User: How can a minibinder grip a site that mixes exposed strands, greasy side chains and charges that prefer water? The target is a DUF4304 domain-containing protein.

Target: MSRYAATTAVSSEHRRAEIERTLRRYGADGFAYATQGRRAMVEFAMTGRRVRFTLTLPDPSDERFTLTPTGRDRTQAAAEREYEQAVRQSWAALALVIKAKLEAIEAGISTLDAEFLAGIVLPDGSTVGERTVPQIDAAYAGSTLPALLPGGAR

Starting binder: DNVDYEELFDLGKDPNWEEIFEEKLRIILRQIFGKSEEEIDEILKKEGREMTPESYVDEDGDEIVEGTFRNGENEFDLMILRFFRRRR

This is the structural model for those sequences.
Amino acid sequence: MSRYAATTAVSSEHRRAEIERTLRRYGADGFAYATQGRRAMVEFAMTGRRVRFTLTLPDPSDERFTLTPTGRDRTQAAAEREYEQAVRQSWAALALVIKAKLEAIEAGISTLDAEFLAGIVLPDGSTVGERTVPQIDAAYAGSTLPALLPGGAR
Amino acid sequence: DNVDYEELFDLGKDPNWEEIFEEKLRIILRQIFGKSEEEIDEILKKEGREMTPESYVDEDGDEIVEGTFRNGENEFDLMILRFFRRRR
């Protein structure tokens, strides 16, 4: 049991290190990482922007981990292995997304602001996504297109 | 409040490093993890916590500041704060 928990922590460390190495290669000025419970934060600084990602990792009590496909209980060890795999996949997906966006920026296909817009940290510490997603939801619910950000971004 | 990465690079030389590092952890817990002040006080309490700051220059010449915080008494697993700055 403790070996599987330690293996999960090591696997997460490897993906975090991979993300950091990629960011350093593409010229990031800094990198921060924090995790508490099932929440994790990755933040980097590049070209005058701070960009933040927040992850919610899978719930280990979810039936996808505790039950077999036929609905029988998994052993604790088997459930831990299924969970460990899902956590690794979550981090691998983030690493892949970040690398692909940075490659597009380097190739001149896109820009930092365009690719990481939702994660851009504003002066009050919130992200653009945190400010705009509720307005997007409201627009679809009401068929109205309100201003998405202060300053009239349309 | 935002976390200011530049303030962390001199942390290992400051005799008050523990207090400074704790304040940055408090900001992160409040702003990013949405913790109340009471929850933050419990997470950061001195009983059962391990906090290991480190500052060095790596083989590429980058300055690294790394802090690890853990407190197993309140189910807080691990927080790693890692910052780097190119010095070339």

Model: It has to cover nonpolar surface while finding partners for the polar groups it buries. All structures and outcomes here are computed, not measured in a laboratory. Initially, binder I32 and F33 in helix 2 rest on the target's strands, strand 3 runs past target Y33, and binder D58 and D62 pair with target R24.

User: What do the binder swaps I32Y and I64P do?

Model: This mutant ranks lower, and the model cannot place it reliably. Tyrosine may crowd the spot I32 fills against target M41 and R52, or proline, lacking a backbone NH, may disrupt strand 2.

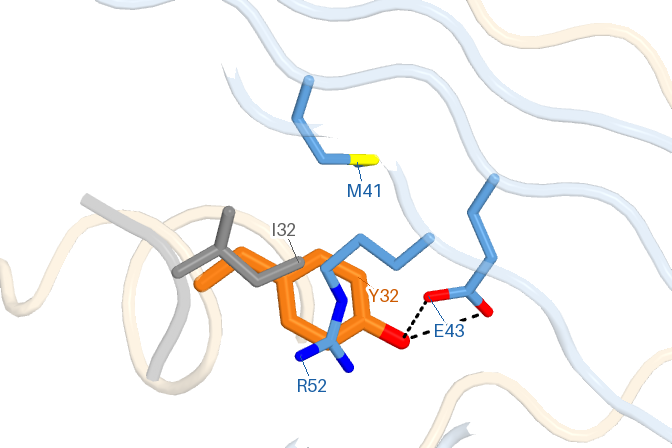
I32Y beside target M41, E43 and R52, with the old side chain gray, the new orange and target residues blue. Dashes in these pictures mark polar contacts in a single prediction; only those that persist from model to model count as bonds in the text.

User: What about V3Q, I80P and F83V?

Model: Binding is far less likely, by the model, and no dependable pose emerges. Originally I80 lies against target Y33 and F83 against target A32. Proline may distort strand 3, though its effect is not isolated.

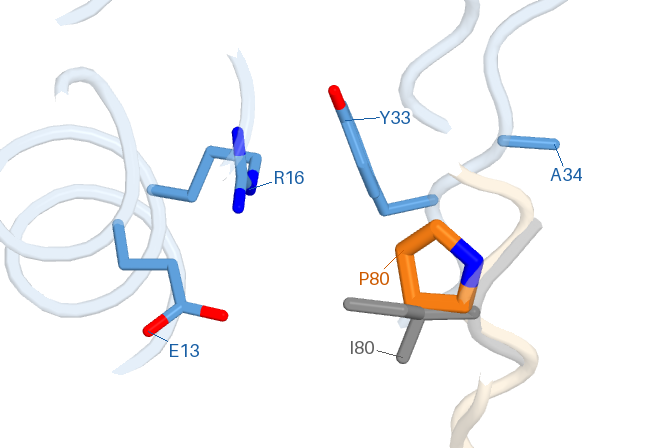
I80P near target E13, R16, Y33 and A34.

User: And N2H, V3A and F33L?

Model: That ranks lower. The N-terminal loop loses its hydrogen bonds to target R50 and P123. Leucine only grazes target Q36, whereas the broader phenylalanine covers A34, T35, Q36 and R39.

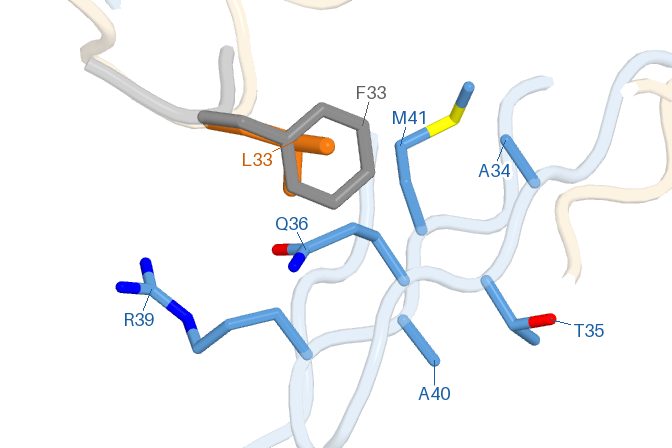
F33L beside target A34, Q36 and R39.

User: How do G12P, E75S and I80Q fare?

Model: The ranking is about unchanged, so the start remains the best design so far. Binder positions 12 and 75 make no lasting contact, and Q80 merely brushes target Y33 and its surroundings. Binder F9 gains contact with target G30 through A32, perhaps offsetting packing lost by binder Y5.

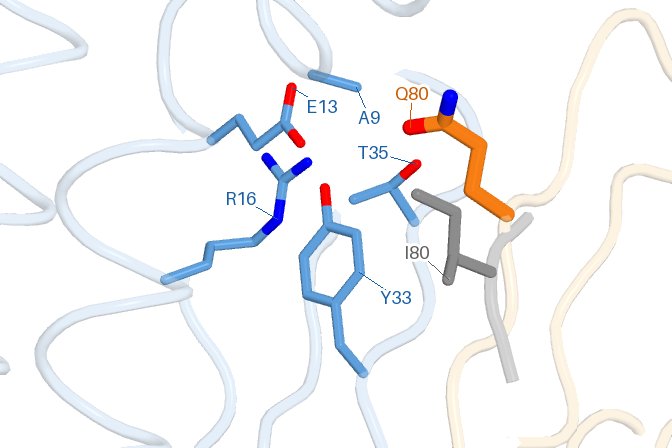
I80Q near target R16, Y33 and T35.

User: What happens with N2M and F33H?

Model: The mutant is less likely to bind, by the model. Methionine replaces hydrogen bonding with packing around target R50 and P123, while the more polar histidine loses target A34. Either could be responsible.

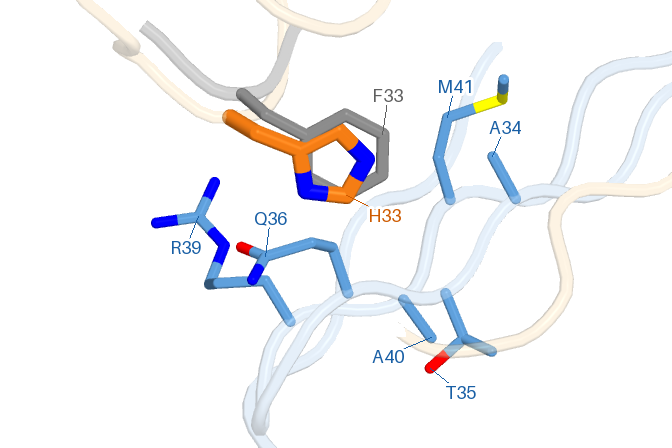
F33H beside target A34, T35, Q36 and R39.

User: And N2E, Q31E and R85M?

Model: It ranks lower. Despite its complementary charge, E2 only skims target R50, and the asparagine's hydrogen bonds disappear. E31 loses a faint contact with target D124, and M85 stays marginal beside target D29.

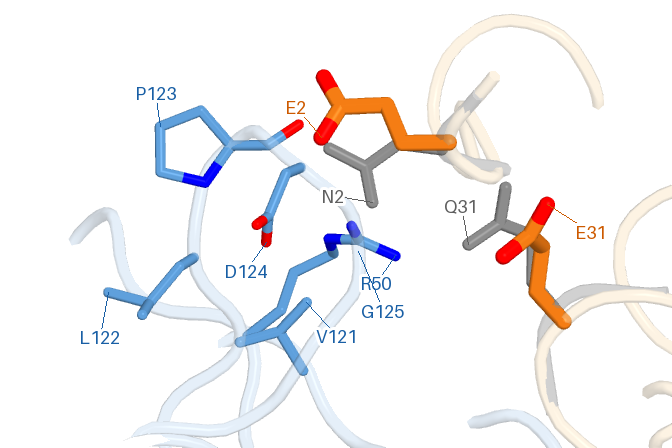
N2E and Q31E near target R50, P123 and D124.

User: What about F33I with D62R?

Model: This pair ranks far lower, with no trustworthy placement. D62R turns strand 2's salt bridge partner for target R24 into a like charge, and F33I removes the ring from helix 2's broad contact. Both plausibly hurt.

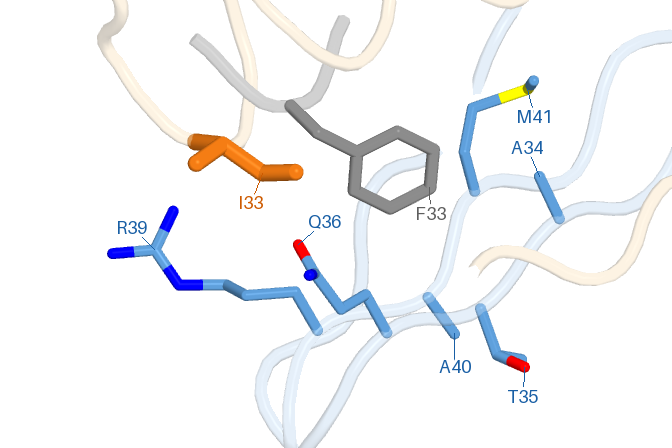
F33I beside target A34, Q36 and R39.

User: How about D60E, L81V and F83Y?

Model: This mutant ranks higher and becomes the best design so far. The pose shifts: where F83 touched target A32, Y83 lies against R24 and A28 through F31, hydrogen bonding to the backbones of E20 and D29. The longer E60 turns a glancing loop contact with target R24 into a salt bridge.

Strand 3 now pairs backbone to backbone with the target, binder D77, M79 and V81 meeting target T35, Y33 and F31 respectively. Extending the sheet this way may outweigh the lost salt bridge between binder R82 and target E20.

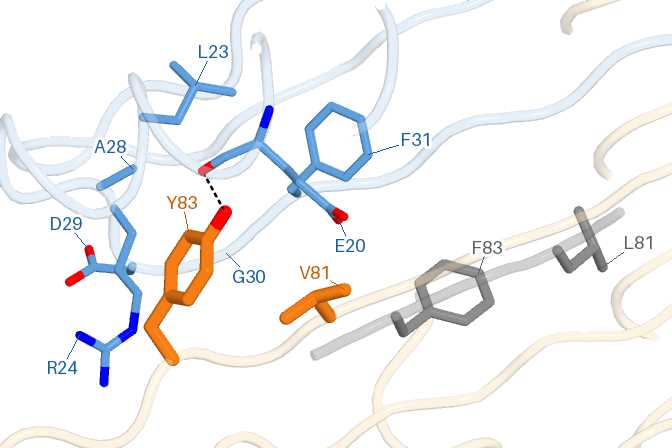
F83Y and L81V near target E20, R24 and F31, with the old binder laid onto the new pose.

User: Building on that, what do Y5N, I32Q and F33Q do?

Model: They make binding far less likely, by the model. Position 5 in helix 1 lets go of target A32 and R50, Q32 leaves target M41 and R52 for R39, and Q33 retains almost no contact. The binder shifts, probably because amides substitute poorly for nonpolar bulk here.

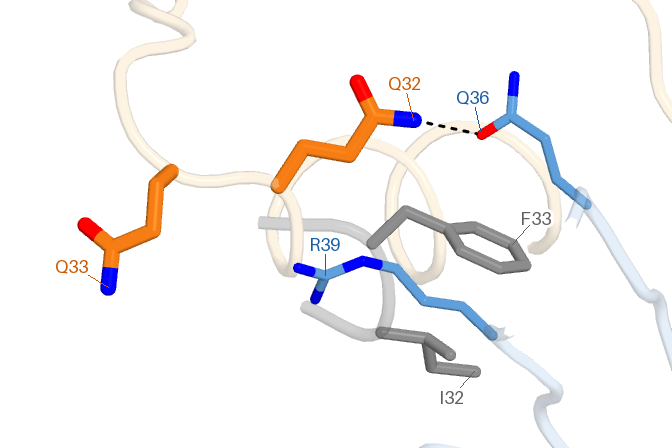
F33Q and I32Q near target Q36 and R39, with the old binder laid onto the new pose.

User: And Y5L, F76L and Y83F?

Model: The mutant ranks lower. Leucines 5 and 76 scarcely reach target A32 and Q36, where the rings sat. F83, lacking tyrosine's hydroxyl, loses the bond to target E20 and returns to A32.

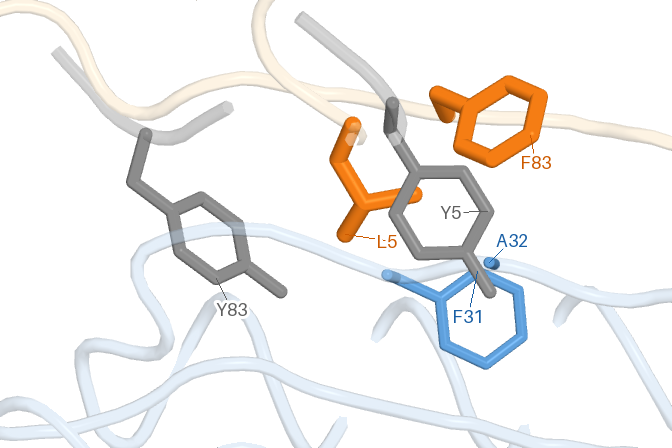
Y83F and Y5L near target F31 and A32, with the old binder laid onto the new pose.

User: What if Y83F comes with E59D?

Model: That also ranks lower. Binder position 59 has no steady contact either way, pointing suspicion at Y83F. Phenylalanine keeps only target G30, the pose moves, and strand 3 loses its backbone pairing. The hydroxyl may therefore help hold the strand in register.

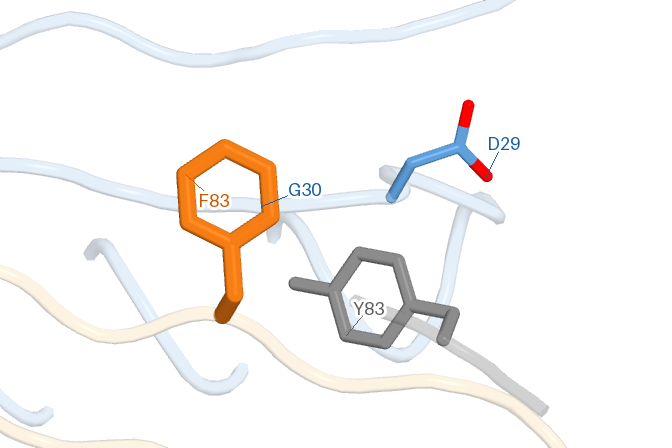
Y83F near target D29 and G30, with the old binder laid onto the new pose.

User: How do F33Y, D77E and F84A compare?

Model: By the model, this mutant is less likely to bind. In a shifted pose, the new tyrosine keeps only target Q36, suggesting that a hydroxyl fits poorly here. E77 adds a hydrogen bond to target Y33, but binder K35 loses its bond to target Q36. A84 gives up just a light touch on target R24.

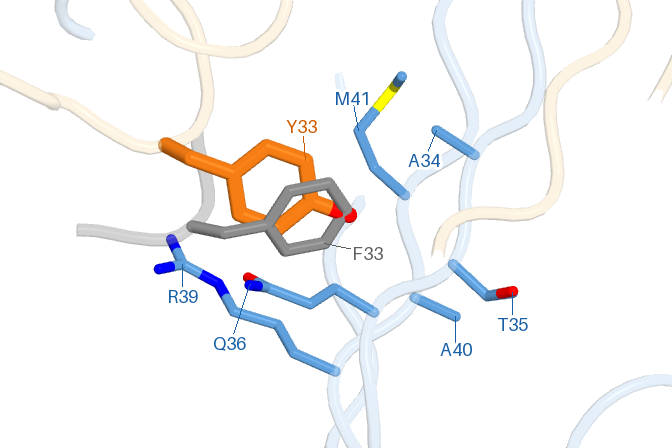
F33Y beside target A34, Q36 and R39.

User: What about L29I, E60L and Y83P?

Model: It ranks lower. The binder shifts, I29 loses target Q36, and L60 touches target R24 but cannot form a salt bridge. Proline retains only target F31 from the tyrosine's extensive contacts.

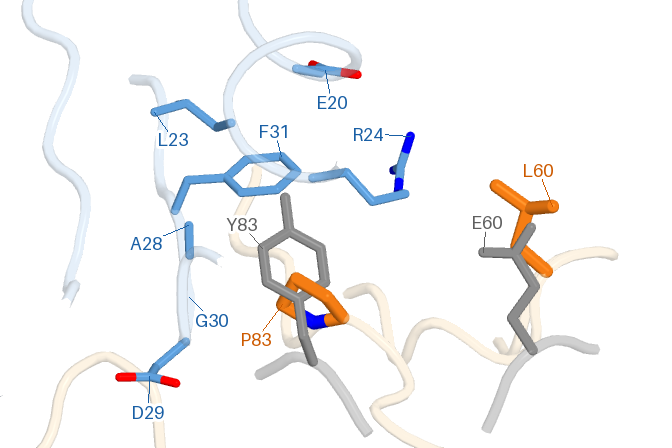
Y83P and E60L near target E20, R24 and F31.

User: And V3E with R85V?

Model: The ranking falls far lower, and the pose is uncertain. V3's backbone had bonded to target R50, and R85 to the backbone of target A28. Valine cannot mimic arginine's reach, but these contacts do not clearly explain so large a drop.

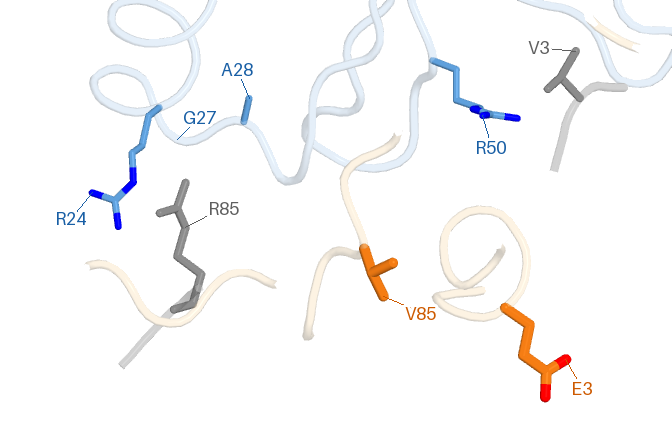
R85V and V3E near target A28 and R50, with the mutant laid onto the earlier pose.

User: What do E60N, E75G and F84K do?

Model: Binding becomes less likely, by the model. G75 and K84 gain backbone hydrogen bonds to target Q36 and D29, but neutral N60 abandons target R24. That lost salt bridge, or glycine loosening strand 3, may cost more.

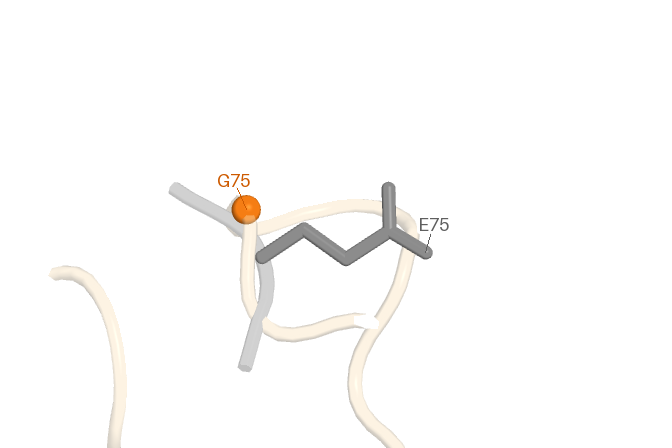
E75G, with no target residue close enough to draw.

User: How about N2R, I32E and D77S?

Model: This ranks lower. R2 loses the hydrogen bond to target R50, a like charge. E32 gains a salt bridge with target R52 but surrenders nonpolar contact with M41. S77 preserves the backbone bond to target T35.

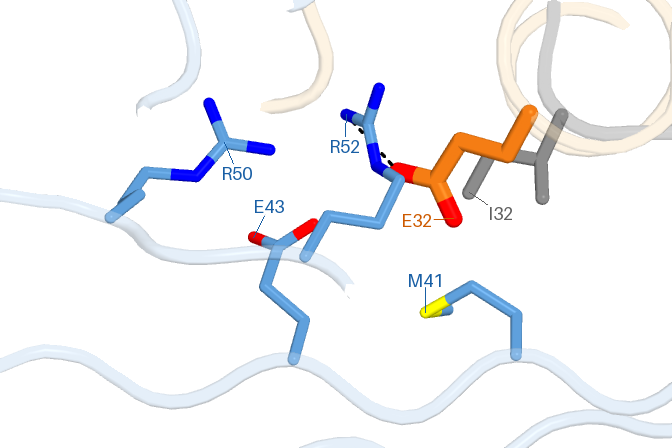
I32E beside target M41, E43, R50 and R52.

User: And N2D, F76A and M79R?

Model: The mutant is more likely to bind, by the model, and becomes the best design so far. D2 forms salt bridges with target R50 and R52, where asparagine offered a hydrogen bond to R50. R79 keeps the backbone pairing with target Y33 and adds a salt bridge to E20, despite the target's nearby R16. Little A76 still contacts target Q36. Charge pairing probably helps, though no swap is isolated.

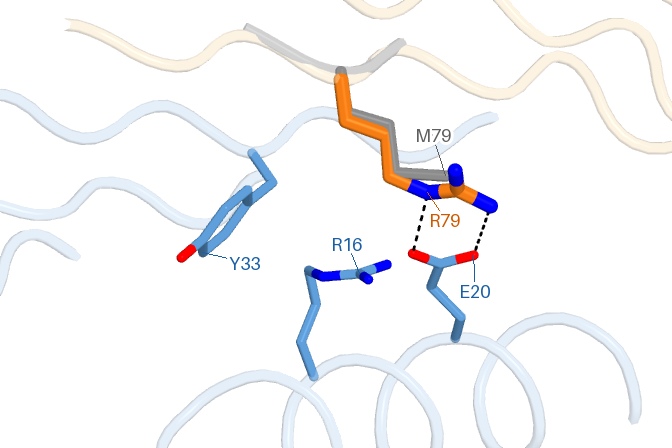
M79R beside target R16, E20 and Y33.

User: From there, what about Q31N and D77Y?

Model: It ranks higher, and both swaps are kept. Y77 trades aspartate's extra hydrogen bond to target T35 for ring packing against target Y33, with the backbone pairing intact. Binder position 31 has no lasting contact before or after, so the new ring is the likelier explanation, though unproven.

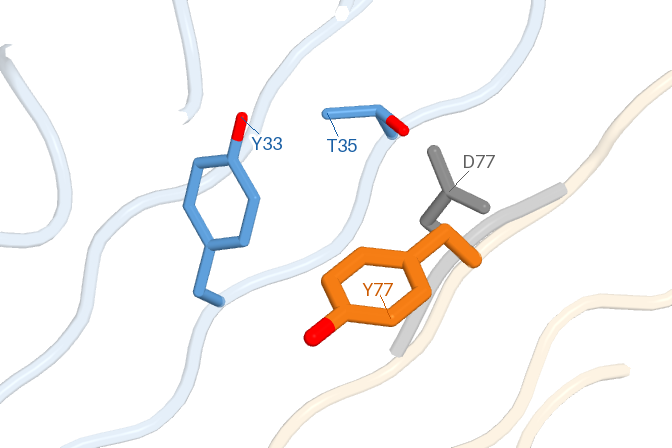
D77Y beside target Y33 and T35.

User: Which design is best overall?

Model: That one, carrying N2D, Q31N, D60E, F76A, D77Y, M79R, L81V and F83Y. It ranks far higher than the start, with a confidently predicted interface.

Final binder: DDVDYEELFDLGKDPNWEEIFEEKLRIILRNIFGKSEEEIDEILKKEGREMTPESYVDEEGDEIVEGTFRNGENEAYLRIVRYFRRRR

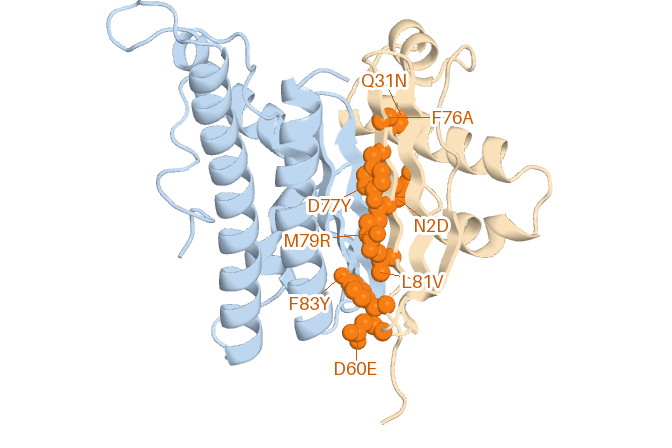
The final complex, with the target pale blue, the binder pale orange and changed side chains as orange spheres.

User: What does this target want from a binder?

Model: The predictions favor a binder strand whose positions 77, 79 and 81 pair with the backbone of target T35, Y33 and F31, held at both ends. At one end, tyrosine at binder 83 supplies broad packing and a hydrogen bond to target E20's backbone. At the other, nonpolar binder I32 and F33 cover the surface around target A34 and M41. Binder tyrosines 5 and 77 add packing against target A32 and Y33.

Around this core, the favored designs match charges: binder D2 with target R50 and R52, binder E60 and D62 with target R24, and binder R79 with target E20. Geometry seems to matter too, since glutamate at position 2 makes no salt bridge in the earlier design.

Because the swaps come in groups, individual lessons are inferences. Still, the predictions argue against replacing binder F33 or Y83, even with close relatives, making position 32 polar, removing the acids facing target R24, or putting proline in the binder's strands.